# Mutating a minibinder against human alpha-fetoprotein

The target was an albumin domain of human alpha-fetoprotein.

Target sequence: KYIQESQALAKRSCGLFQKLGEYYLQNAFLVAYTKKAPQLTSSELMAITRKMAATAATCCQLSEDKLLACGEGAADIIIGHLCIRHEMTPVNPGVGQCCTSSYANRRPCFSSLVVDETYVPPAFSDDKFIFHKDLCQAQGVALQTMKQEFLINLVKQKPQITEEQLEAVIADFSGLLEKCCQGQEQEVCFAEEGQKLIS

Starting binder: MSLLERLKPLARFVLRFFGDDGDDDPSEETIEAAAIVLYFFFRVFLGEDPSDPEDFREILDLAER

Here is the predicted structure of the unmutated complex.
């Protein structure tokens, strides 16, 4: 009975996911994983979360009796890659602790990770918060990527930021575009207004 | 605080910031559907176990509406 209810939820969730799109899921994972492992580079965070979303899409093509096992197996592989990355250059103590857990306990361990209290945000750098002038015409994948980079850098700068505080930041985003895309010296404008958004 | 209430703020933020058409106010039905997707795939990829059967039942009830 529990197995049949889980399969029904998996099928329903895949239907909803198909409507929402892979970027929706990737971007939700970006918020969660940047808080858990802010020491990873932006490229690494985007790659691991992209793989999670792509794998979810692949698993959702299977019959409902195979969906959950497909996803759990793929998640174990992705966590394994993260643990190999940690062995090469330690990410943080929480990731390390999860990676020394038994294989079966790794997923629950990563699920319980919170913001790393030993993490010290980097010194503020204008370069990380400059919205490229192409943002004024950006669409599709390019726009998604630019927003992902901004989100990752914001969370790395303020790892305790709540989702409600994130929503407050997006209230200012449209104003930044209106101000900076209409004038001259857009790069200077984006650097100044980007700094105000994270302040 | 129920699991749904914990996931809705994240769902709302992602829908509003990354939305393709610039929709600033997704409907409550859309936010609930988005939260159901997060519940399921966080369970799969973050290893959240539905250890609280009331949370699991709540999500199933919403998904069946």
């Amino acid at each position: 009975k529990y197995i049949q209810e889980s399969q029904a939820l998996a099928k329903r969730s895949c239907g909803l996911f198909q409507k929402l799109g892979e970027y929706y899921l990737q971007n939700a994972f970006l918020v969660a994983y940047t808080k858990k492992a802010p020491q990873l580079t932006s490229s690494e965070l985007m790659a691991i979360t992209r793989k999670m979303a792509a794998t979810a899409a692949t698993c959702c093509q299977l019959s409902e009796d195979k969906l959950l096992a497909c996803g759990e197996g793929a998640a174990d592989i992705i966590i394994g890659h993260l643990c190999i990355r940690h062995e090469m250059t330690p990410v943080n103590p929480g990731v390390g602790q999860c990676c020394t857990s038994s294989y079966a306990n790794r997923r629950p361990c990563f699920s319980s990770l919170v913001v790393d209290e030993t993490y010290v945000p980097p010194a503020f750098s204008d370069d990380k918060f400059i919205f490229h002038k192409d943002l004024c015409q950006a669409q599709g994948v390019a726009l998604q990527t630019m927003k992902q980079e901004f989100l990752i850098n914001l969370v790395k700068q303020k790892p305790q930021i709540t989702e409600e505080q994130l929503e407050a930041v997006i209230a200012d985003f449209s104003g930044l575009l209106e101000k900076c895309c209409q004038g001259q010296e857009q790069e200077v404008c984006f650097a100044e207004e980007g700094q105000k958004l994270i302040s | 605080m129920s699991l749904l209430e914990r996931l809705k703020p994240l769902a709302r933020f992602v829908l509003r910031f990354f939305g393709d058409d610039g929709d600033d106010d997704p409907s409550e039905e859309t936010i609930e559907a988005a939260a159901i997707v997060l519940y399921f795939f966080f369970r799969v990829f973050l290893g959240e176990d539905p250890s609280d059967p009331e949370d699991f039942r709540e999500i199933l009830d919403l998904a069946e509406r």

All structures and effects on binding were predicted by computer, not measured.

## A34->G + P50->G

With A34->G + P50->G, the modelled interaction got slightly stronger. In the binder's second helix, G34 gave up alanine's side-chain contacts with target L20 and Y24 but kept the backbone hydrogen bond to Y24. Loop residue P50 had only grazed target Y2, and glycine made no lasting contact. These losses did not explain the gain, but both mutations were carried forward.

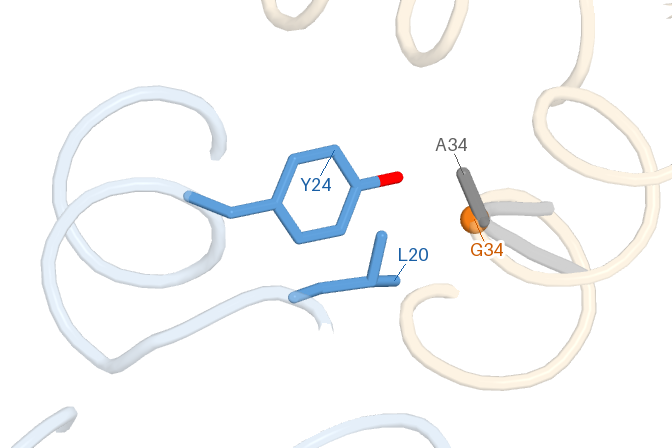
A34->G beside target L20 and Y24, with the old side chain in gray, the new residue in orange and target residues in blue. In every panel, a dashed line is a polar contact in that particular model; a bond that most other predictions lack is treated as absent in the text.

## V14->L + E48->R

The mutant V14->L + E48->R left predicted binding about the same. In the first helix, leucine met the same target residues as valine: Y24, N27 and A28. Binder loop position 48 traded a faint contact with target S111 for one with P108, while binder R16 lost its salt bridge to target E167. Neither mutation was kept.

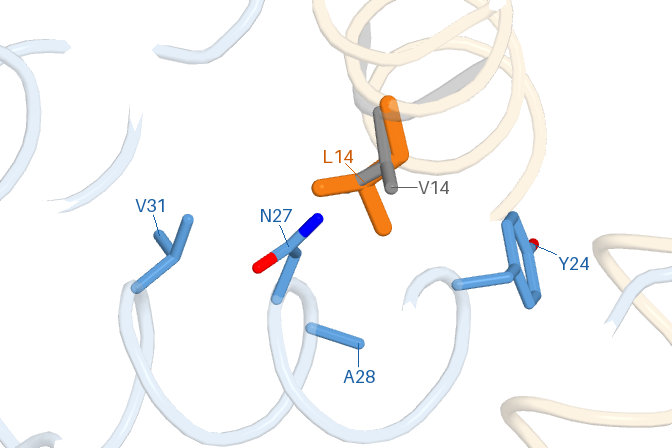
V14->L among target Y24, N27, A28 and V31.

## V14->L + R43->K

Pairing V14->L + R43->K was predicted to be tolerated, without benefit. Leucine again took over valine's contacts. Binder R43 had only brushed target Y2 and R107, so perhaps little was at stake when the shorter lysine held neither. The best design so far stood.

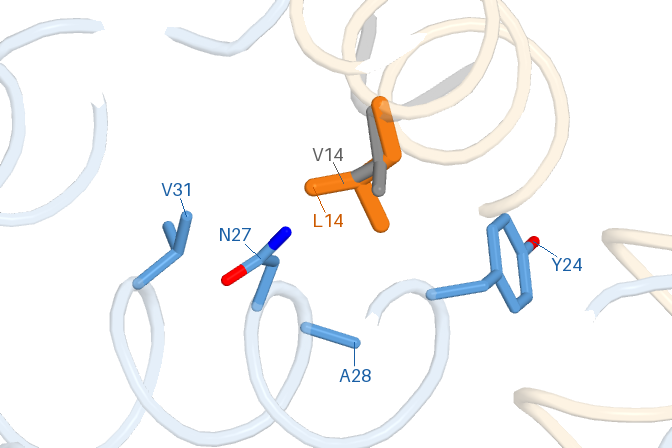
V14->L with target Y24, N27, A28 and V31.

## F40->H + V44->T

F40->H + V44->T was predicted to be slightly advantageous. In the second helix, histidine retained phenylalanine's contacts with target A10 and S13 but lost L68. Threonine, similar in shape to valine, still lay against target G71. Both sites apparently accepted more polar side chains, although neither mutation could be credited alone. This mutant became the best design so far.

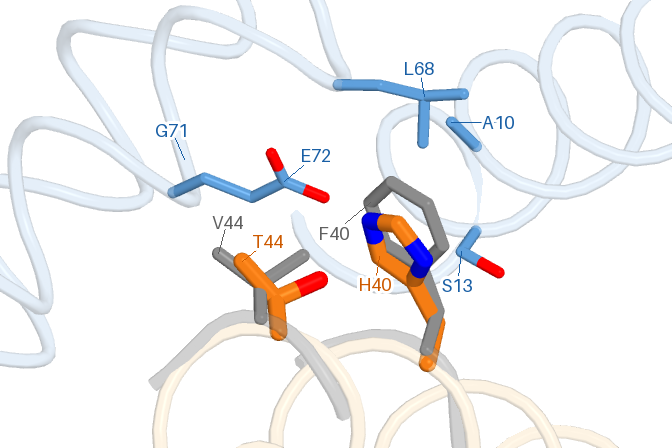
F40->H + V44->T near target A10, S13, L68, G71 and E72.

## D49->N + R65->K

The modelled interaction was essentially unchanged by D49->N + R65->K. Binder loop position 49 had no stable target contact in either form, and the terminal lysine lost only arginine's marginal contact with target R12. Both sites seemed peripheral, and the pair was dropped.

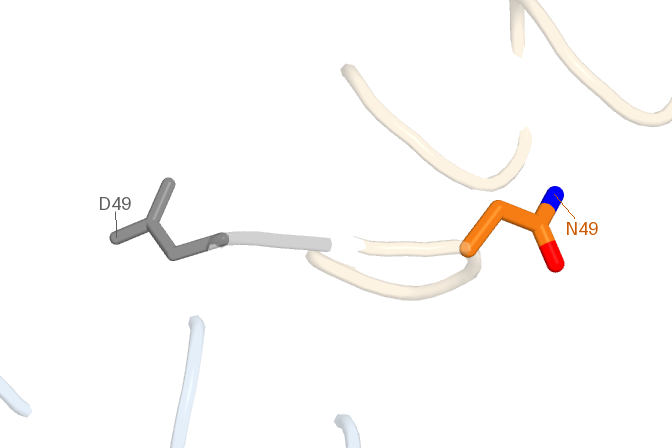
D49->N, with the old binder superimposed on the new pose and no target residue close enough to draw.

## L15->Y + V37->L

L15->Y + V37->L had little net effect on predicted binding. Binder L15 had rested against target Y24, whereas tyrosine only skimmed L20 and Y24. Binder L37 kept valine's hydrophobic partners, target L16, F17, L20 and Y24, and added S13, but binder G34 lost its hydrogen bond to target Y24. Gains and losses may have cancelled, and the mutant was set aside.

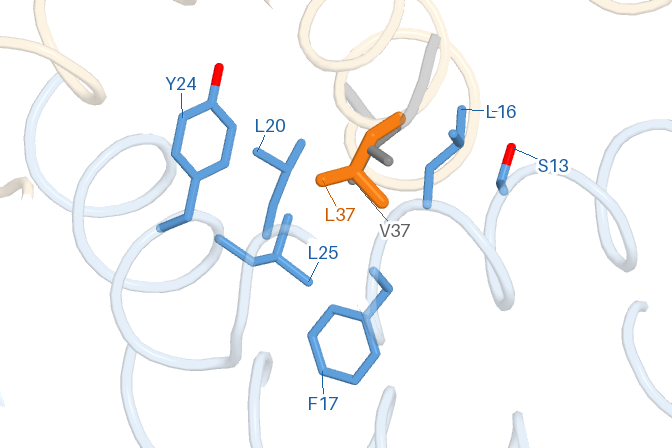
V37->L among target S13, L16, F17, L20, Y24 and L25.

## F17->Y + A33->V

F17->Y + A33->V was predicted to diminish binding. Binder F17 had nestled among target K147, F150, I170 and F173. Tyrosine added a hydrogen bond to the K147 backbone but lost F150, and its hydroxyl may have suited this largely nonpolar site poorly. Binder V33 reached target L20 as well as L16, though valine favors helices less than alanine does. Either mutation could have been responsible, and both were discarded.

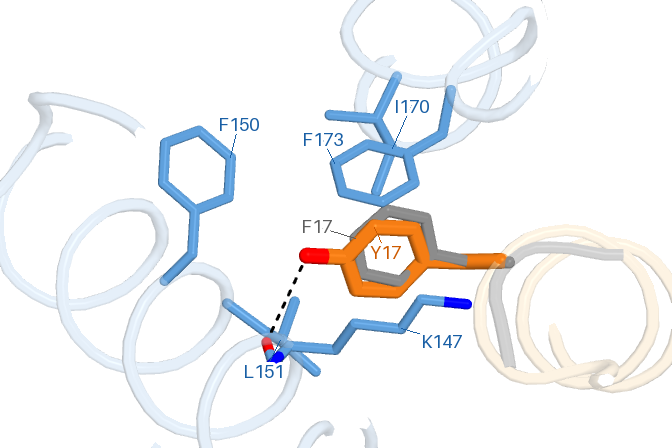
F17->Y among target K147, F150, L151, I170 and F173.

## F42->L + A63->Q

The modelled interaction got weaker with F42->L + A63->Q. The ring of binder F42 had covered target A28 and F29, whereas leucine scarcely reached F29. Nearby, binder F45 lost target F29 and T55. In the third helix, Q63 kept a backbone hydrogen bond to target R12 and added contacts with L9 and R12. Loosened aromatic packing was a plausible cause, though not isolated, and the pair was rejected.

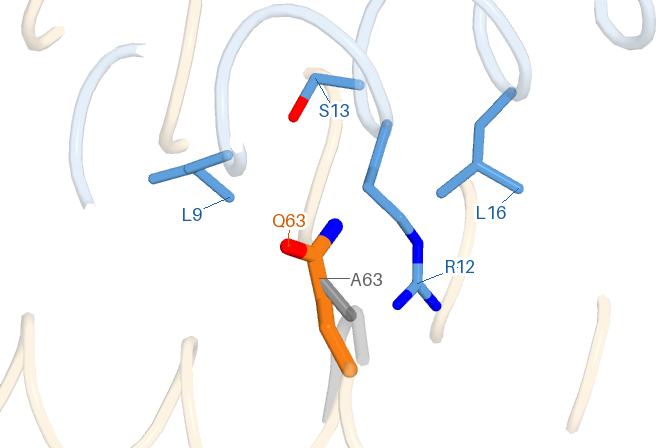
A63->Q beside target L9, R12, S13 and L16.

## R12->K + A33->M

Predicted binding held steady with R12->K + A33->M. Binder K12 stayed against target E167 but lost arginine's salt bridge. Where binder A33 had met only target L16, the longer methionine also reached K19 and L20, possibly offsetting that loss. Neither mutation was adopted.

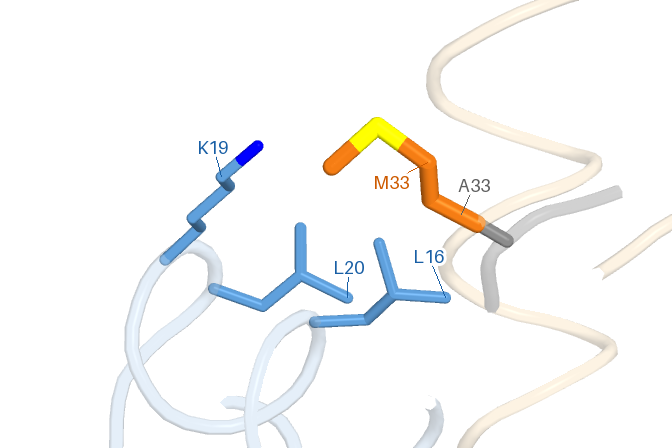
A33->M beside target L16, K19 and L20.

## V14->L

On its own, V14->L was predicted to boost binding slightly. Its target neighbors remained Y24, N27 and A28, so the larger side chain may have filled the same space more snugly. The earlier mutants containing it had shown no gain, suggesting a small effect that depended on the rest of the sequence. L14 joined the best design so far.

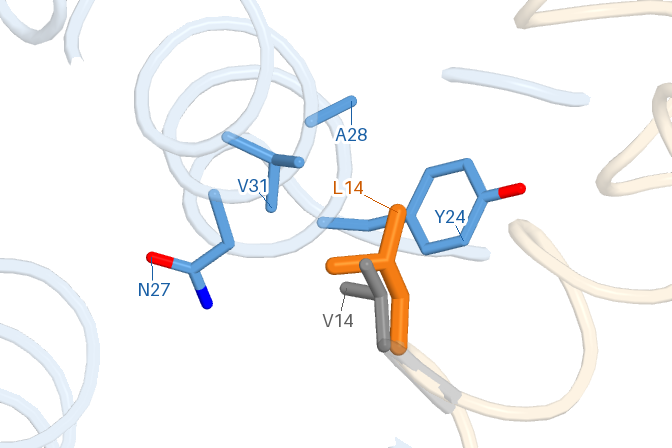
V14->L next to target Y24, N27, A28 and V31.

## F13->I + H40->Q

The combination F13->I + H40->Q was predicted to be tolerated. Binder I13 preserved phenylalanine's contacts with target L166, E167 and I170 while exchanging L151 for E163. Glutamine, like histidine, sat against target A10 and S13. Neither position appeared to require a ring, but with no gain the pair was not retained.

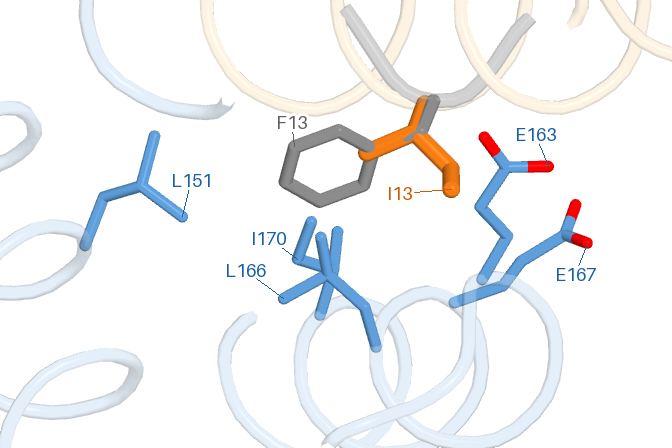
F13->I among target L151, E163, L166, E167 and I170.

## P9->A + S51->N + F56->R

With P9->A + S51->N + F56->R, the modelled interaction got stronger. In the third helix, F56 had leaned on target Y2, E5, S6 and L9. Arginine engaged the polar groups there, forming a salt bridge to E5 and hydrogen bonds to S6 and the Y2 backbone.

Binder A9 kept proline's contact with target E163, while binder R6 gained a salt bridge to that residue. Removing proline may have steadied the first helix. Binder loop position 51 made no lasting contact before or after. The separate contributions were unresolved, and all three mutations were carried forward.

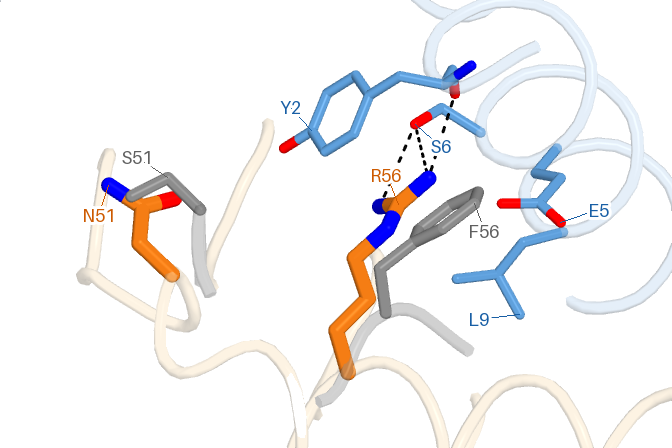
F56->R + S51->N with target Y2, E5, S6 and L9.

## E54->R + R56->F + L60->V

E54->R + R56->F + L60->V made no clear difference to predicted binding. The restored phenylalanine touched target Y2 and E5 without arginine's polar bonds. Binder V60 barely reached leucine's partners, target E5 and L9, and position 54 stayed off the interface. The result cast doubt on R56 as the sole source of the preceding gain. The best design so far was unchanged.

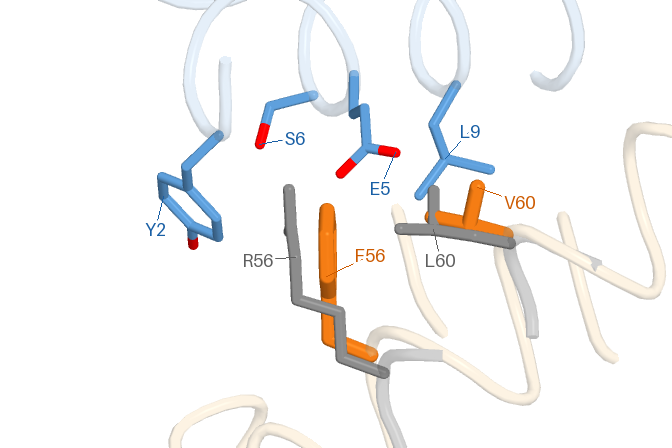
R56->F + L60->V near target Y2, E5, S6 and L9.

## G34->A + T44->V + R56->F

The reversions G34->A + T44->V + R56->F were predicted to be roughly neutral. Alanine regained target L20 and Y24, valine settled against G71 and E72 where threonine had been loose, and phenylalanine replaced polar bonds with packing against Y2, E5 and L9. Added packing may have balanced the lost bonds. The reversions were not kept.

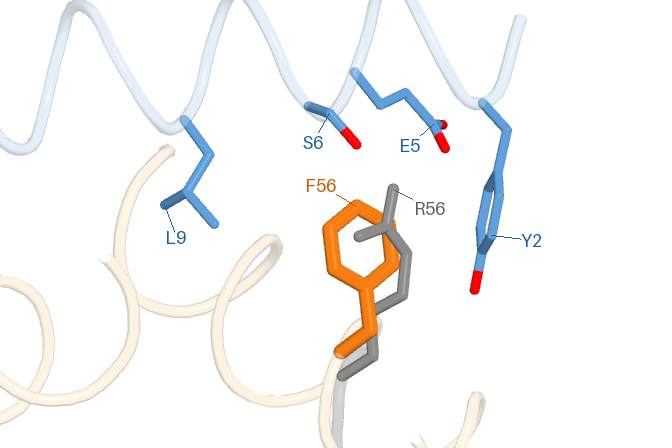
R56->F beside target Y2, E5, S6 and L9.

## D24->P + P53->E

After D24->P + P53->E, the modelled interaction was about as strong as before. Binder loop position 24 made no stable contact with either side chain, and E53 in the third helix gained only a glancing contact with target Y2. Both apparently lay outside the main interface, and neither was adopted.

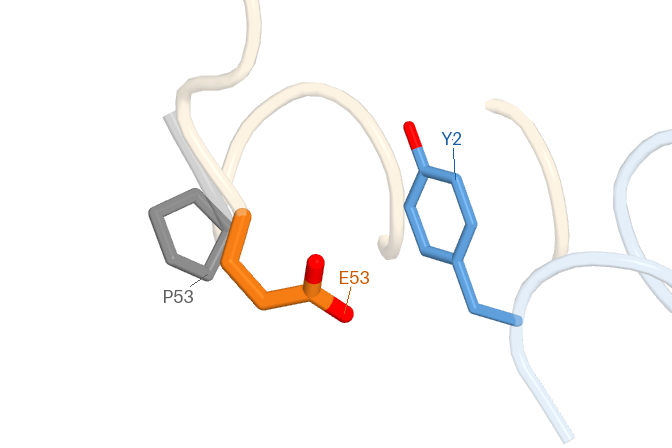
P53->E near target Y2.

## The final design and what the target wants

The best design overall carried P9->A + V14->L + A34->G + F40->H + V44->T + P50->G + S51->N + F56->R. Its modelled interaction was far stronger than that of the starting binder, and its interface was predicted with confidence.

Final binder: MSLLERLKALARFLLRFFGDDGDDDPSEETIEAGAIVLYHFFRTFLGEDGNDPEDRREILDLAER

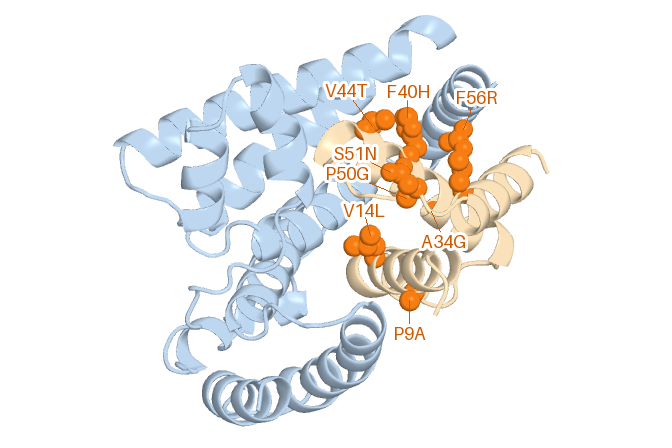
The final complex, with the target in pale blue, the binder in pale orange and side chains that differ from the start as orange spheres.

The predictions favored a hydrophobic, largely aromatic interface with charged edges. In the binder's first helix, F13, F17 and F18 covered the target patch around K147, F150, L151 and I170. In the second, V37, F41, F42, F45 and L46 covered the surface around target L16, F17, F29 and M52. Binder R6, R12, R56 and R57 formed salt bridges with target E163, E167 and E5.

The models slightly preferred leucine at binder position 14 and favored alanine at 9 as part of a group. In combined mutants, they accepted either tested hydrophobic residue at 13 and 37, glycine or alanine at 34, polar residues at 40 and 44, and arginine or phenylalanine at 56. Mutations at binder positions 24, 49, 53 and 65 offered little. The changes to avoid were F17->Y + A33->V and F42->L + A63->Q, which suggested, without proving, that binder positions 17 and 42 were best left as phenylalanine.